Biochemist: A tryptophan sits on a helix in our target, a DUF309 domain-containing protein from unclassified Acidobacteriota, with leucines and glutamates nearby. The binder is a nanobody, numbered sequentially along its chain.

The target: MNPEAKQENLRRGLELFNQRRFFDCHEALEAIWLEESESEKPFYQGLIQVAAGFHQLLEKRNPKGALSLVGAGAEKLRRYPPDSHGLDVAGLLRALEPWLAHLAAHGPTDDPPLPLLRPSR

The starting nanobody: EVQLVESGGGLVQPGGSLTLSCAASGFTFSIFIMAWYRQAPGKKRELVAGIRVSGSPNYADSVKGRFTISRDNAKNSVYLQMNSLRAEDTAVYYCAAFNLFYGGPPSRGGYWGQGTLVTVSS

A model of the two together, with the target as the first chain:
Amino acid sequence: MNPEAKQENLRRGLELFNQRRFFDCHEALEAIWLEESESEKPFYQGLIQVAAGFHQLLEKRNPKGALSLVGAGAEKLRRYPPDSHGLDVAGLLRALEPWLAHLAAHGPTDDPPLPLLRPSR
Amino acid sequence: EVQLVESGGGLVQPGGSLTLSCAASGFTFSIFIMAWYRQAPGKKRELVAGIRVSGSPNYADSVKGRFTISRDNAKNSVYLQMNSLRAEDTAVYYCAAFNLFYGGPPSRGGYWGQGTLVTVSS
Repeated sequence: MNPEAKQENLRRGLELFNQRRFFDCHEALEAIWLEESESEKPFYQGLIQVAAGFHQLLEKRNPKGALSLVGAGAEKLRRYPPDSHGLDVAGLLRALEPWLAHLAAHGPTDDPPLPLLRPSR
Repeated sequence: EVQLVESGGGLVQPGGSLTLSCAASGFTFSIFIMAWYRQAPGKKRELVAGIRVSGSPNYADSVKGRFTISRDNAKNSVYLQMNSLRAEDTAVYYCAAFNLFYGGPPSRGGYWGQGTLVTVSS
């Protein structure tokens, strides 16, 4: 995938994530993942898993599946710099922490704010 | 045991056509991304085409308009129709399977076939 096409897919994935269109988000990111290098594949899989987890939670009402996917995604994303590929990965991870705790507790408490995936600057 | 078995490779003249097939077993085919990769001598393995669980295809720019990927979940099979073949399409073609949601193969892993040789030559 040429760099321009990769950036367009990433920009679209970010838009779809923030519009809460999580299924469409993970589909856009899979296009990048398929052509990505071995060292970078886990980064995109991490983003894909986070999006898939919120799809499972919000569209499929599957909080157990959501916990598993978001957890696996966060674990992969922690391996990369906080501003990888121009994204605020650190901000995403901070937003995911209360969600992981909430899902793990089967919580009767209010849902945390849904995460945003933002450019790093 | 997971198996991906490619078939349909061979020698073909430039401008010709081939259909590659990959028969899968040992896993739940319908929840995997399926893909064709190729590796020419002295080059890195590259994506040719992928087909997602939704049925949505991806193509490398070098094959768009000439190659078509499809899947048949009832037959646990994925296909690559190759038309207007060129000398630069000469490679070993690999079938691959990935599940990105759960502890499927790691980023450099995945299930892979042994490959089928396609030679495009006068």

Structural biologist: Every structure and outcome we discuss is a computed prediction, with no assay behind it. Each round alters the best design so far, which we call the template.

Biochemist: We begin in CDR3. The binder's Leu100 rests against the target's Trp33, Gln45 and Ile48, with backbone hydrogen bonds to Gln45 and Gln49, while Ser107 has no lasting contact. Does L100Y/S107W reduce predicted binding?

Structural biologist: Yes, greatly. The variant has no reliable placement on the target. Tyrosine may be too bulky for the leucine's space, but the two changes cannot be separated.

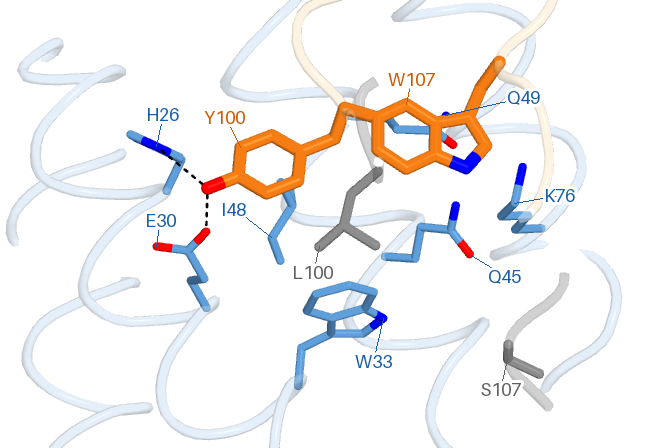
L100Y/S107W near target Trp33, Gln45, Ile48 and Lys76, with old side chains gray, new ones orange and target residues blue. In every panel, a dashed line is a polar contact in that particular model; the discussion ignores those that don't recur across predictions.

Biochemist: Arg108, also in CDR3, has no steady partner on the target. Should R108L be considered a downgrade?

Structural biologist: No, it is predicted to be a lateral move, so the template stays. Leucine finds no partner either, which probably explains the indifference. Elsewhere, binder Arg52 loses its salt bridge to target Glu30, while binder Ile33 and Asn58 gain contacts.

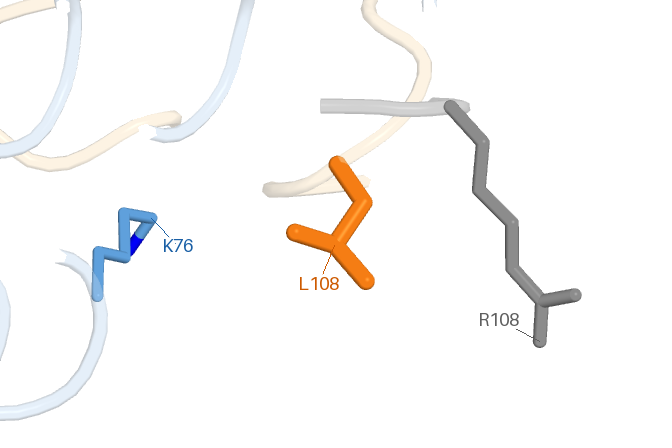
R108L and target Lys76, with the old binder laid onto the new pose.

Biochemist: Ile33 in CDR1 touches target Glu30, and Asn58 in CDR2 lies against target Ala31 and Leu34. What does I33L/N58R do to affinity?

Structural biologist: It raises predicted affinity, and both changes enter the template. Leu33 reaches Leu34 as well as Glu30, while Arg58 keeps only Ala31. The binder shifts, bringing its Phe101 against target Phe22, Phe23 and His55. Better nonpolar packing may be the reason, though neither change can claim it alone.

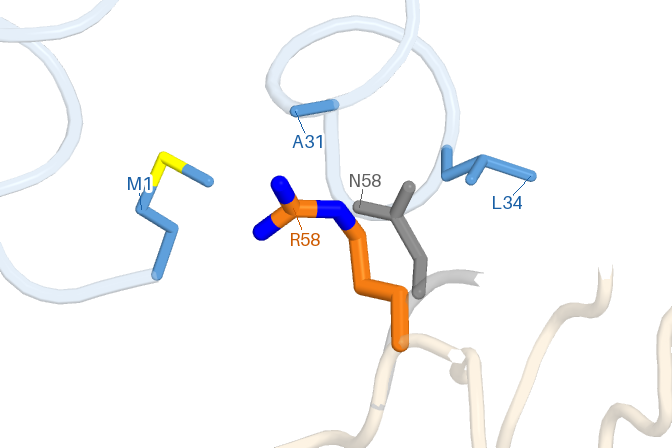
N58R beside target Met1, Ala31 and Leu34.

Biochemist: In CDR3, Phe98 leans on target Trp33, and Leu100 now touches target Glu30, Trp33 and Ile48. How would you sort F98W/L100Y: stronger binder, weaker binder or no change?

Structural biologist: A much weaker binder in the prediction, with no dependable bound arrangement. Enlarging both side chains beside Trp33 could overcrowd that patch.

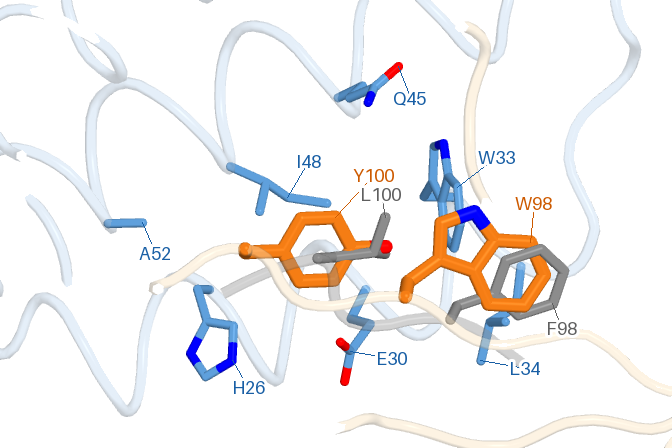
F98W/L100Y among target Glu30, Trp33, Leu34 and Ile48.

Biochemist: Take Phe98 alone, with its contact to target Trp33. Does F98W reduce binding?

Structural biologist: Yes, modelled binding falls. Tryptophan still meets Trp33, and binder Arg58 gains target Leu34, but binder Tyr102 leaves target Phe23. The larger ring may disturb the loop's fit. The loss is milder than with F98W/L100Y, which suggests that Tyr100 does harm of its own.

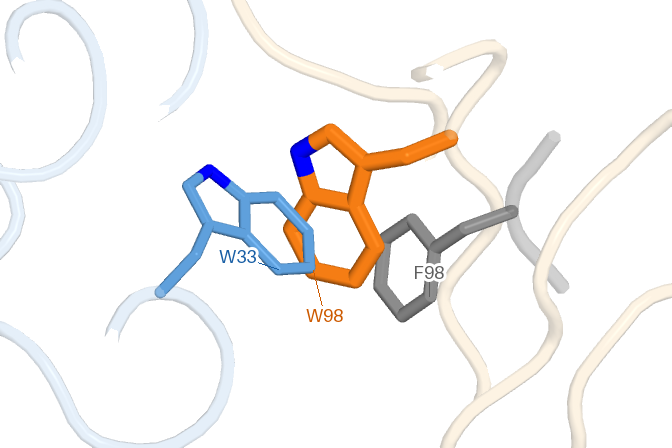
F98W next to target Trp33.

Biochemist: Phe101 in CDR3 lies among target Phe22, Phe23, His26, Ala52 and His55. Is F101E a downgrade from the template?

Structural biologist: Yes, a predicted downgrade. Glutamate keeps only Ala52, and the binder moves. Its framework Tyr37 loses a hydrogen bond to target Lys41, and its Tyr102 loses Phe23. A carboxylate probably pays too much for shedding water in this largely nonpolar spot.

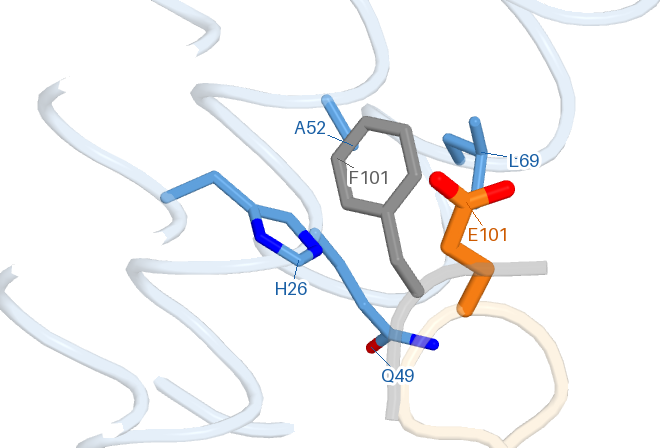
F101E near target His26, Gln49, Ala52 and Leu69, with the old binder overlaid on the new pose.

Biochemist: Starting from that same phenylalanine among the target's rings, what does F101L do to affinity?

Structural biologist: It leaves computed affinity about where it is, and the template keeps Phe101. Leucine touches target Ala52 and bonds through its backbone to Gln49. The binder shifts and again loses the Lys41 and Phe23 contacts, but its Leu100 backbone bonds to target Gln45 and its Tyr102 finds target Leu69. Apparently a nonpolar side chain can serve here without a ring.

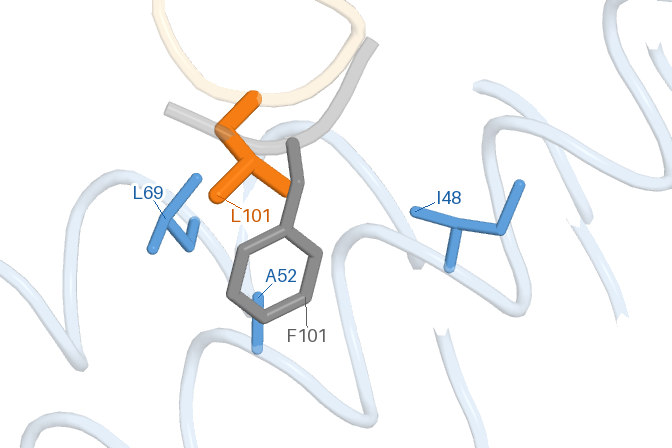
F101L near target Ile48, Ala52 and Leu69, with the old binder superimposed on the new pose.

Biochemist: Arg52 in CDR2 forms salt bridges with target Glu27 and Glu30. Binder Phe98 and Leu100 cover target Trp33, and Phe101 occupies its aromatic patch. Is R52Y/F98H/L100V/F101R stronger, weaker or unchanged?

Structural biologist: Far weaker, by prediction. Tyr52 lies against both glutamates without pairing charges, His98 and Val100 still touch Trp33, and Arg101 meets target His26 and Ala52. In the shifted pose, binder Tyr37 loses its hydrogen bonds to target Leu34 and Lys41. A less hydrophobic CDR3 is a plausible cause, but no single change is isolated.

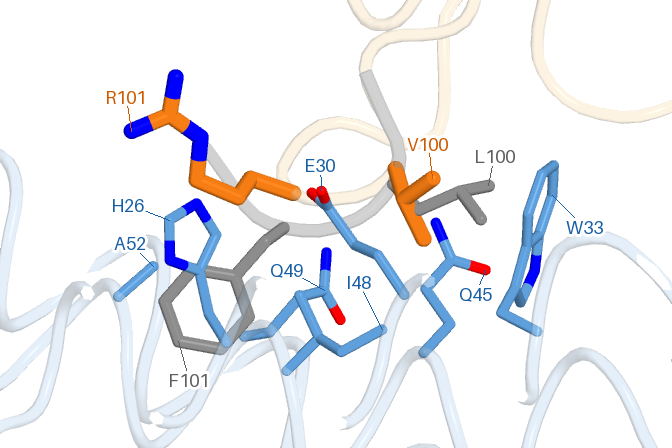
L100V and F101R near target His26, Trp33, Ile48 and Ala52, with the old binder laid onto the new pose.

Biochemist: Back to binder Phe101, whose ring reaches target Phe22, Phe23 and His55. Does F101Y reduce binding?

Structural biologist: Yes, it reduces predicted binding. The pose changes, leaving tyrosine against target Ala52 and Leu69, with a backbone bond to Gln49. Leucine gives up the same aromatic neighbors without penalty, so the cost may lie in accommodating the hydroxyl.

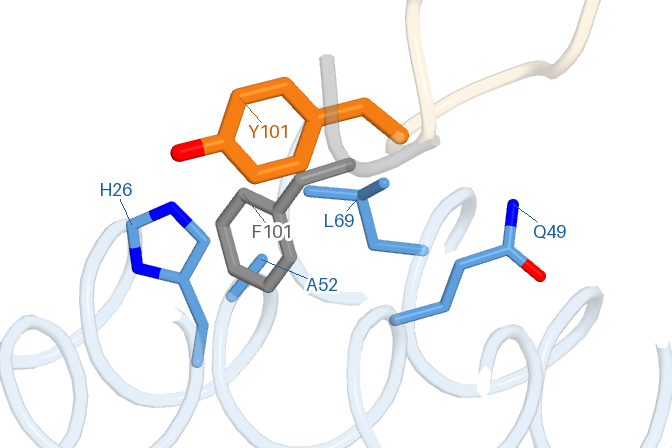
F101Y near target His26, Gln49, Ala52 and Leu69, with the old binder overlaid on the new pose.

Biochemist: Binder Leu33 spans target Glu30 and Leu34, and Phe101 has the same neighbors as before. Should we count L33V/F101Y as a downgrade?

Structural biologist: Yes, a large one in the model. Valine only grazes Glu30 and Leu34. Tyrosine here stays in the aromatic patch and hydrogen bonds to target His55. Since F101Y alone costs less, the shorter reach of Val33 probably adds to the loss.

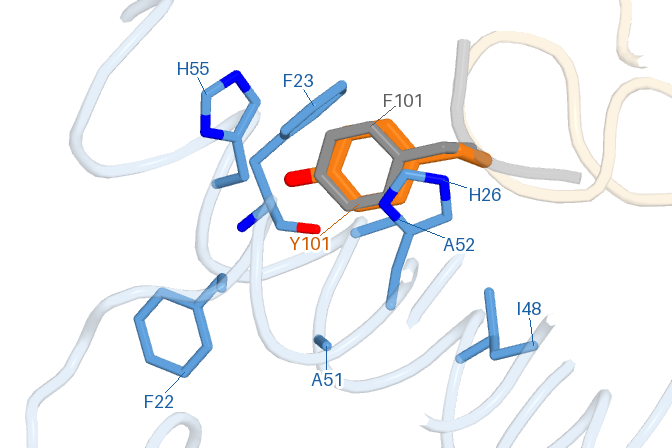
F101Y among target Phe22, Phe23, His26, Ala52 and His55.

Biochemist: Along with those two positions, consider binder Arg58, on target Ala31, and binder Tyr102, on target Phe23. What does L33R/R58M/F101H/Y102I do to affinity?

Structural biologist: It sharply reduces expected affinity. No trustworthy pose emerges, so contacts cannot explain the result. Putting polar side chains in place of Leu33 and Phe101 may contribute.

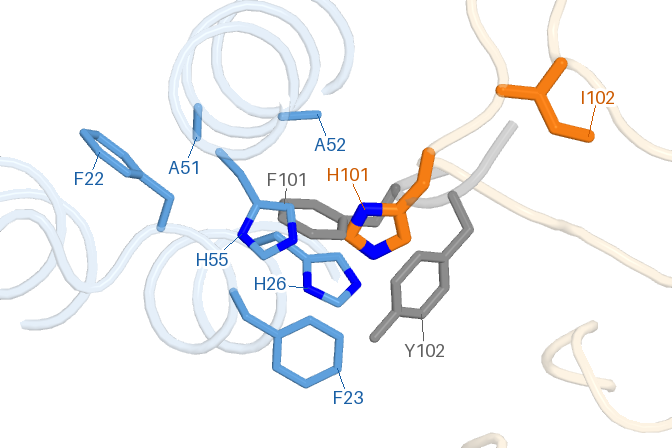
F101H and Y102I near target Phe22, Phe23, His26 and His55, with the variant laid onto the earlier design's pose.

Biochemist: Gly103 in CDR3 just brushes target Leu69. Where does G103I belong: stronger, weaker or no change?

Structural biologist: It is a stronger predicted binder and becomes the template. Isoleucine settles against Ser68, Leu69 and Ala72 on a target helix. Binder Leu100 regains backbone bonds to target Gln45 and Gln49, although some contacts go, including its own with Ile48. The side chain probably covers surface that glycine leaves bare, and it may also steady the loop.

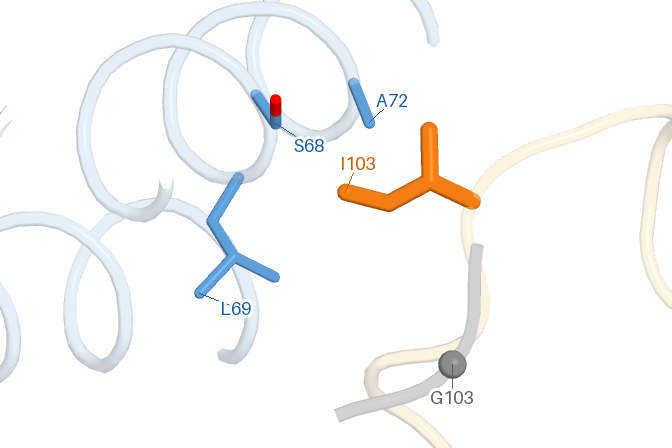
G103I beside target Ser68, Leu69 and Ala72, with the old binder superimposed on the new pose.

Biochemist: With Ile103 on that helix, binder Phe101 touches target His26, Ile48, Ala52 and Leu69. In CDR2, Arg52 still pairs with target Glu27 and Glu30, and Arg58 rests on Ala31. Does R52N/R58Q/F101L/I103T reduce binding?

Structural biologist: No, it increases predicted binding, and all four changes carry forward. Asn52 hydrogen bonds to target Glu27, as binder Ser54 now does. Gln58 bonds to target Glu35 and the Ala31 backbone. Leu101 sits against Ala52 and Leu69, and Thr103 bonds to target Ser68 while still touching Leu69 and Ala72. Well-placed neutral hydrogen bonds may outweigh the lost salt bridges, but the credit belongs to the set.

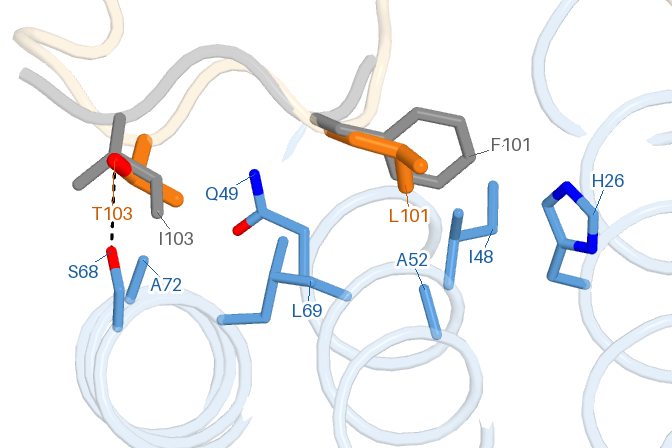
F101L and I103T with target Ala52, Ser68, Leu69 and Ala72.

Biochemist: Ser54 in CDR2 has that bond to Glu27, and binder Tyr102 now bonds through its backbone to target Gln49. Is S54R/Y102L a downgrade?

Structural biologist: No, essentially a sideways step in the prediction, and it is not kept. Arg54 forms salt bridges with target Asp24 and Glu27 and touches Phe23, while Leu102 retains the backbone bond. The added contacts bring no clear gain, perhaps because water competes for exposed charges or because the changes offset each other.

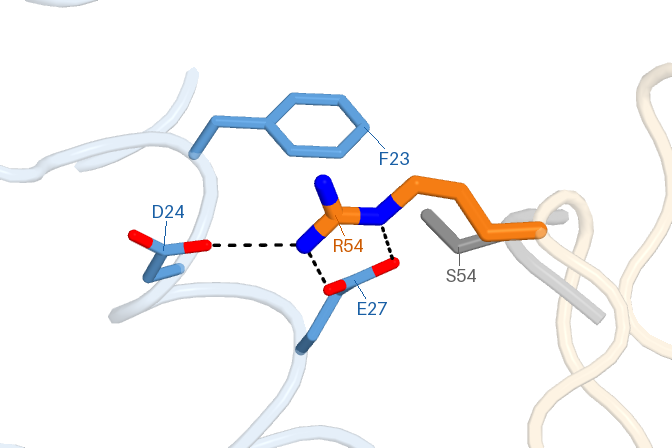
S54R beside target Phe23, Asp24 and Glu27.

Biochemist: In CDR2, Ser54 holds target Glu27, and Gln58 holds Ala31 and Glu35. In CDR3, Phe98 covers target Trp33 and Leu34, and Leu100 fits among Trp33, Gln45 and Ile48. What does S54M/Q58N/F98V/L100T do to affinity?

Structural biologist: It lowers computed affinity greatly. Met54 touches target Phe23 and Asn58 touches Leu34, but the hydrogen bonds at both positions disappear. Val98 keeps only Trp33. Thr100 retains the backbone bonds and adds a bond to target Glu30, yet no longer packs against Gln45 or Ile48. Thinner packing and lost polar links probably share the blame.

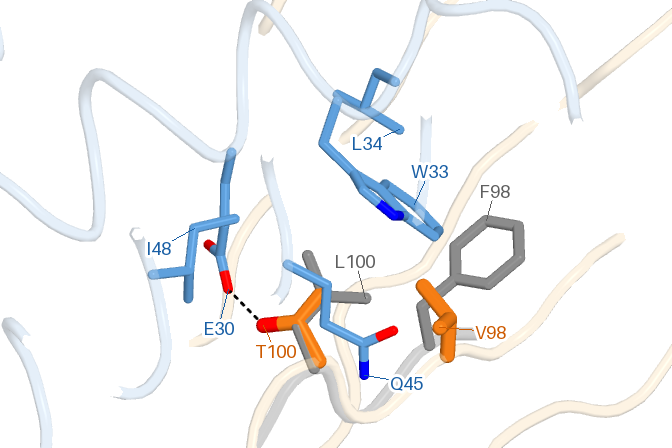
F98V and L100T near target Glu30, Trp33, Leu34, Gln45 and Ile48.

Biochemist: Binder Leu33, Phe98 and Leu100 together cover the patch around target Trp33 and Leu34, and Tyr102 has its backbone bond to Gln49. Is L33K/F98V/L100Y/Y102H stronger, weaker or unchanged?

Structural biologist: Much weaker, as modelled, and too uncertain in placement to assign contacts. Every variant containing Tyr100 behaves this way, though Lys33 and Val98 could also erode the nonpolar packing.

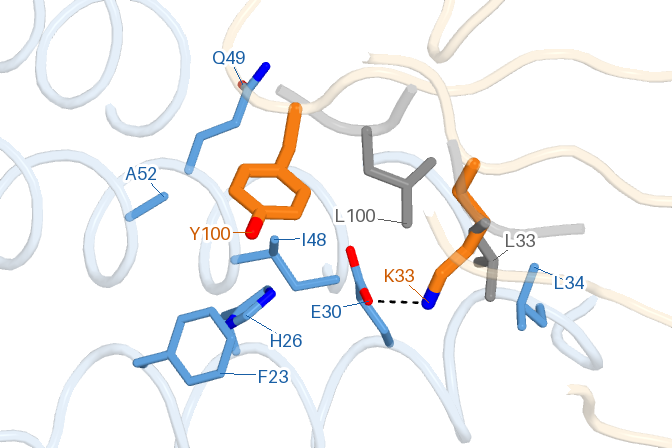
L33K and L100Y near target His26, Glu30, Leu34 and Ile48.

Biochemist: Which design comes out best overall?

Structural biologist: The template from round thirteen, which carries I33L/R52N/N58Q/F101L/G103T relative to the start. It is predicted to bind far better than the starting nanobody, and its interface is modelled with confidence.

Its sequence: EVQLVESGGGLVQPGGSLTLSCAASGFTFSIFLMAWYRQAPGKKRELVAGINVSGSPQYADSVKGRFTISRDNAKNSVYLQMNSLRAEDTAVYYCAAFNLLYTGPPSRGGYWGQGTLVTVSS

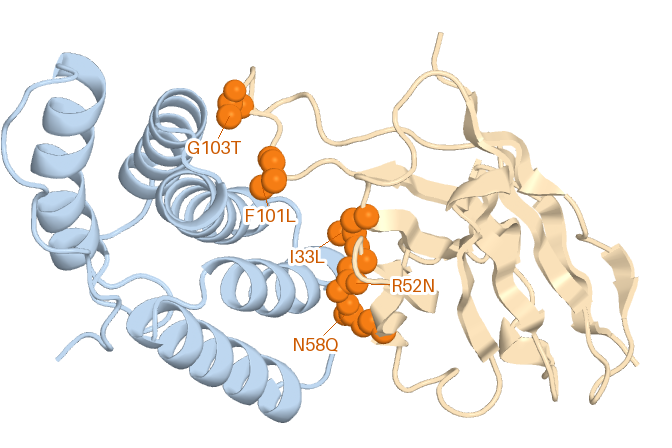
The whole final complex, with the target pale blue, the binder pale orange and side chains that differ from the start as orange spheres.

Biochemist: So what does this target want from a binder?

Structural biologist: The predictions favor a closely fitted nonpolar center, with binder Leu33, Phe98 and Leu100 covering target Trp33, Leu34 and Ile48. Binder position 101 suits leucine or phenylalanine against target Ala52, and position 103 suits a side chain, isoleucine or threonine, that reaches target Ser68, Leu69 and Ala72.

Around that center, they favor neutral hydrogen bonding: binder Asn52 and Ser54 to target Glu27, Gln58 to target Ala31 and Glu35, and the CDR3 backbone to target Gln45 and Gln49. Framework Tyr37 and Leu47 meet target Leu34, and framework Asp61 bonds to target Asn2, although no round tests those three.

The predictions argue against extra bulk at binder positions 98 and 100, glutamate or tyrosine at 101, and probably a shorter side chain at 33. Despite the target's glutamates, they show no clear reward for adding salt bridges.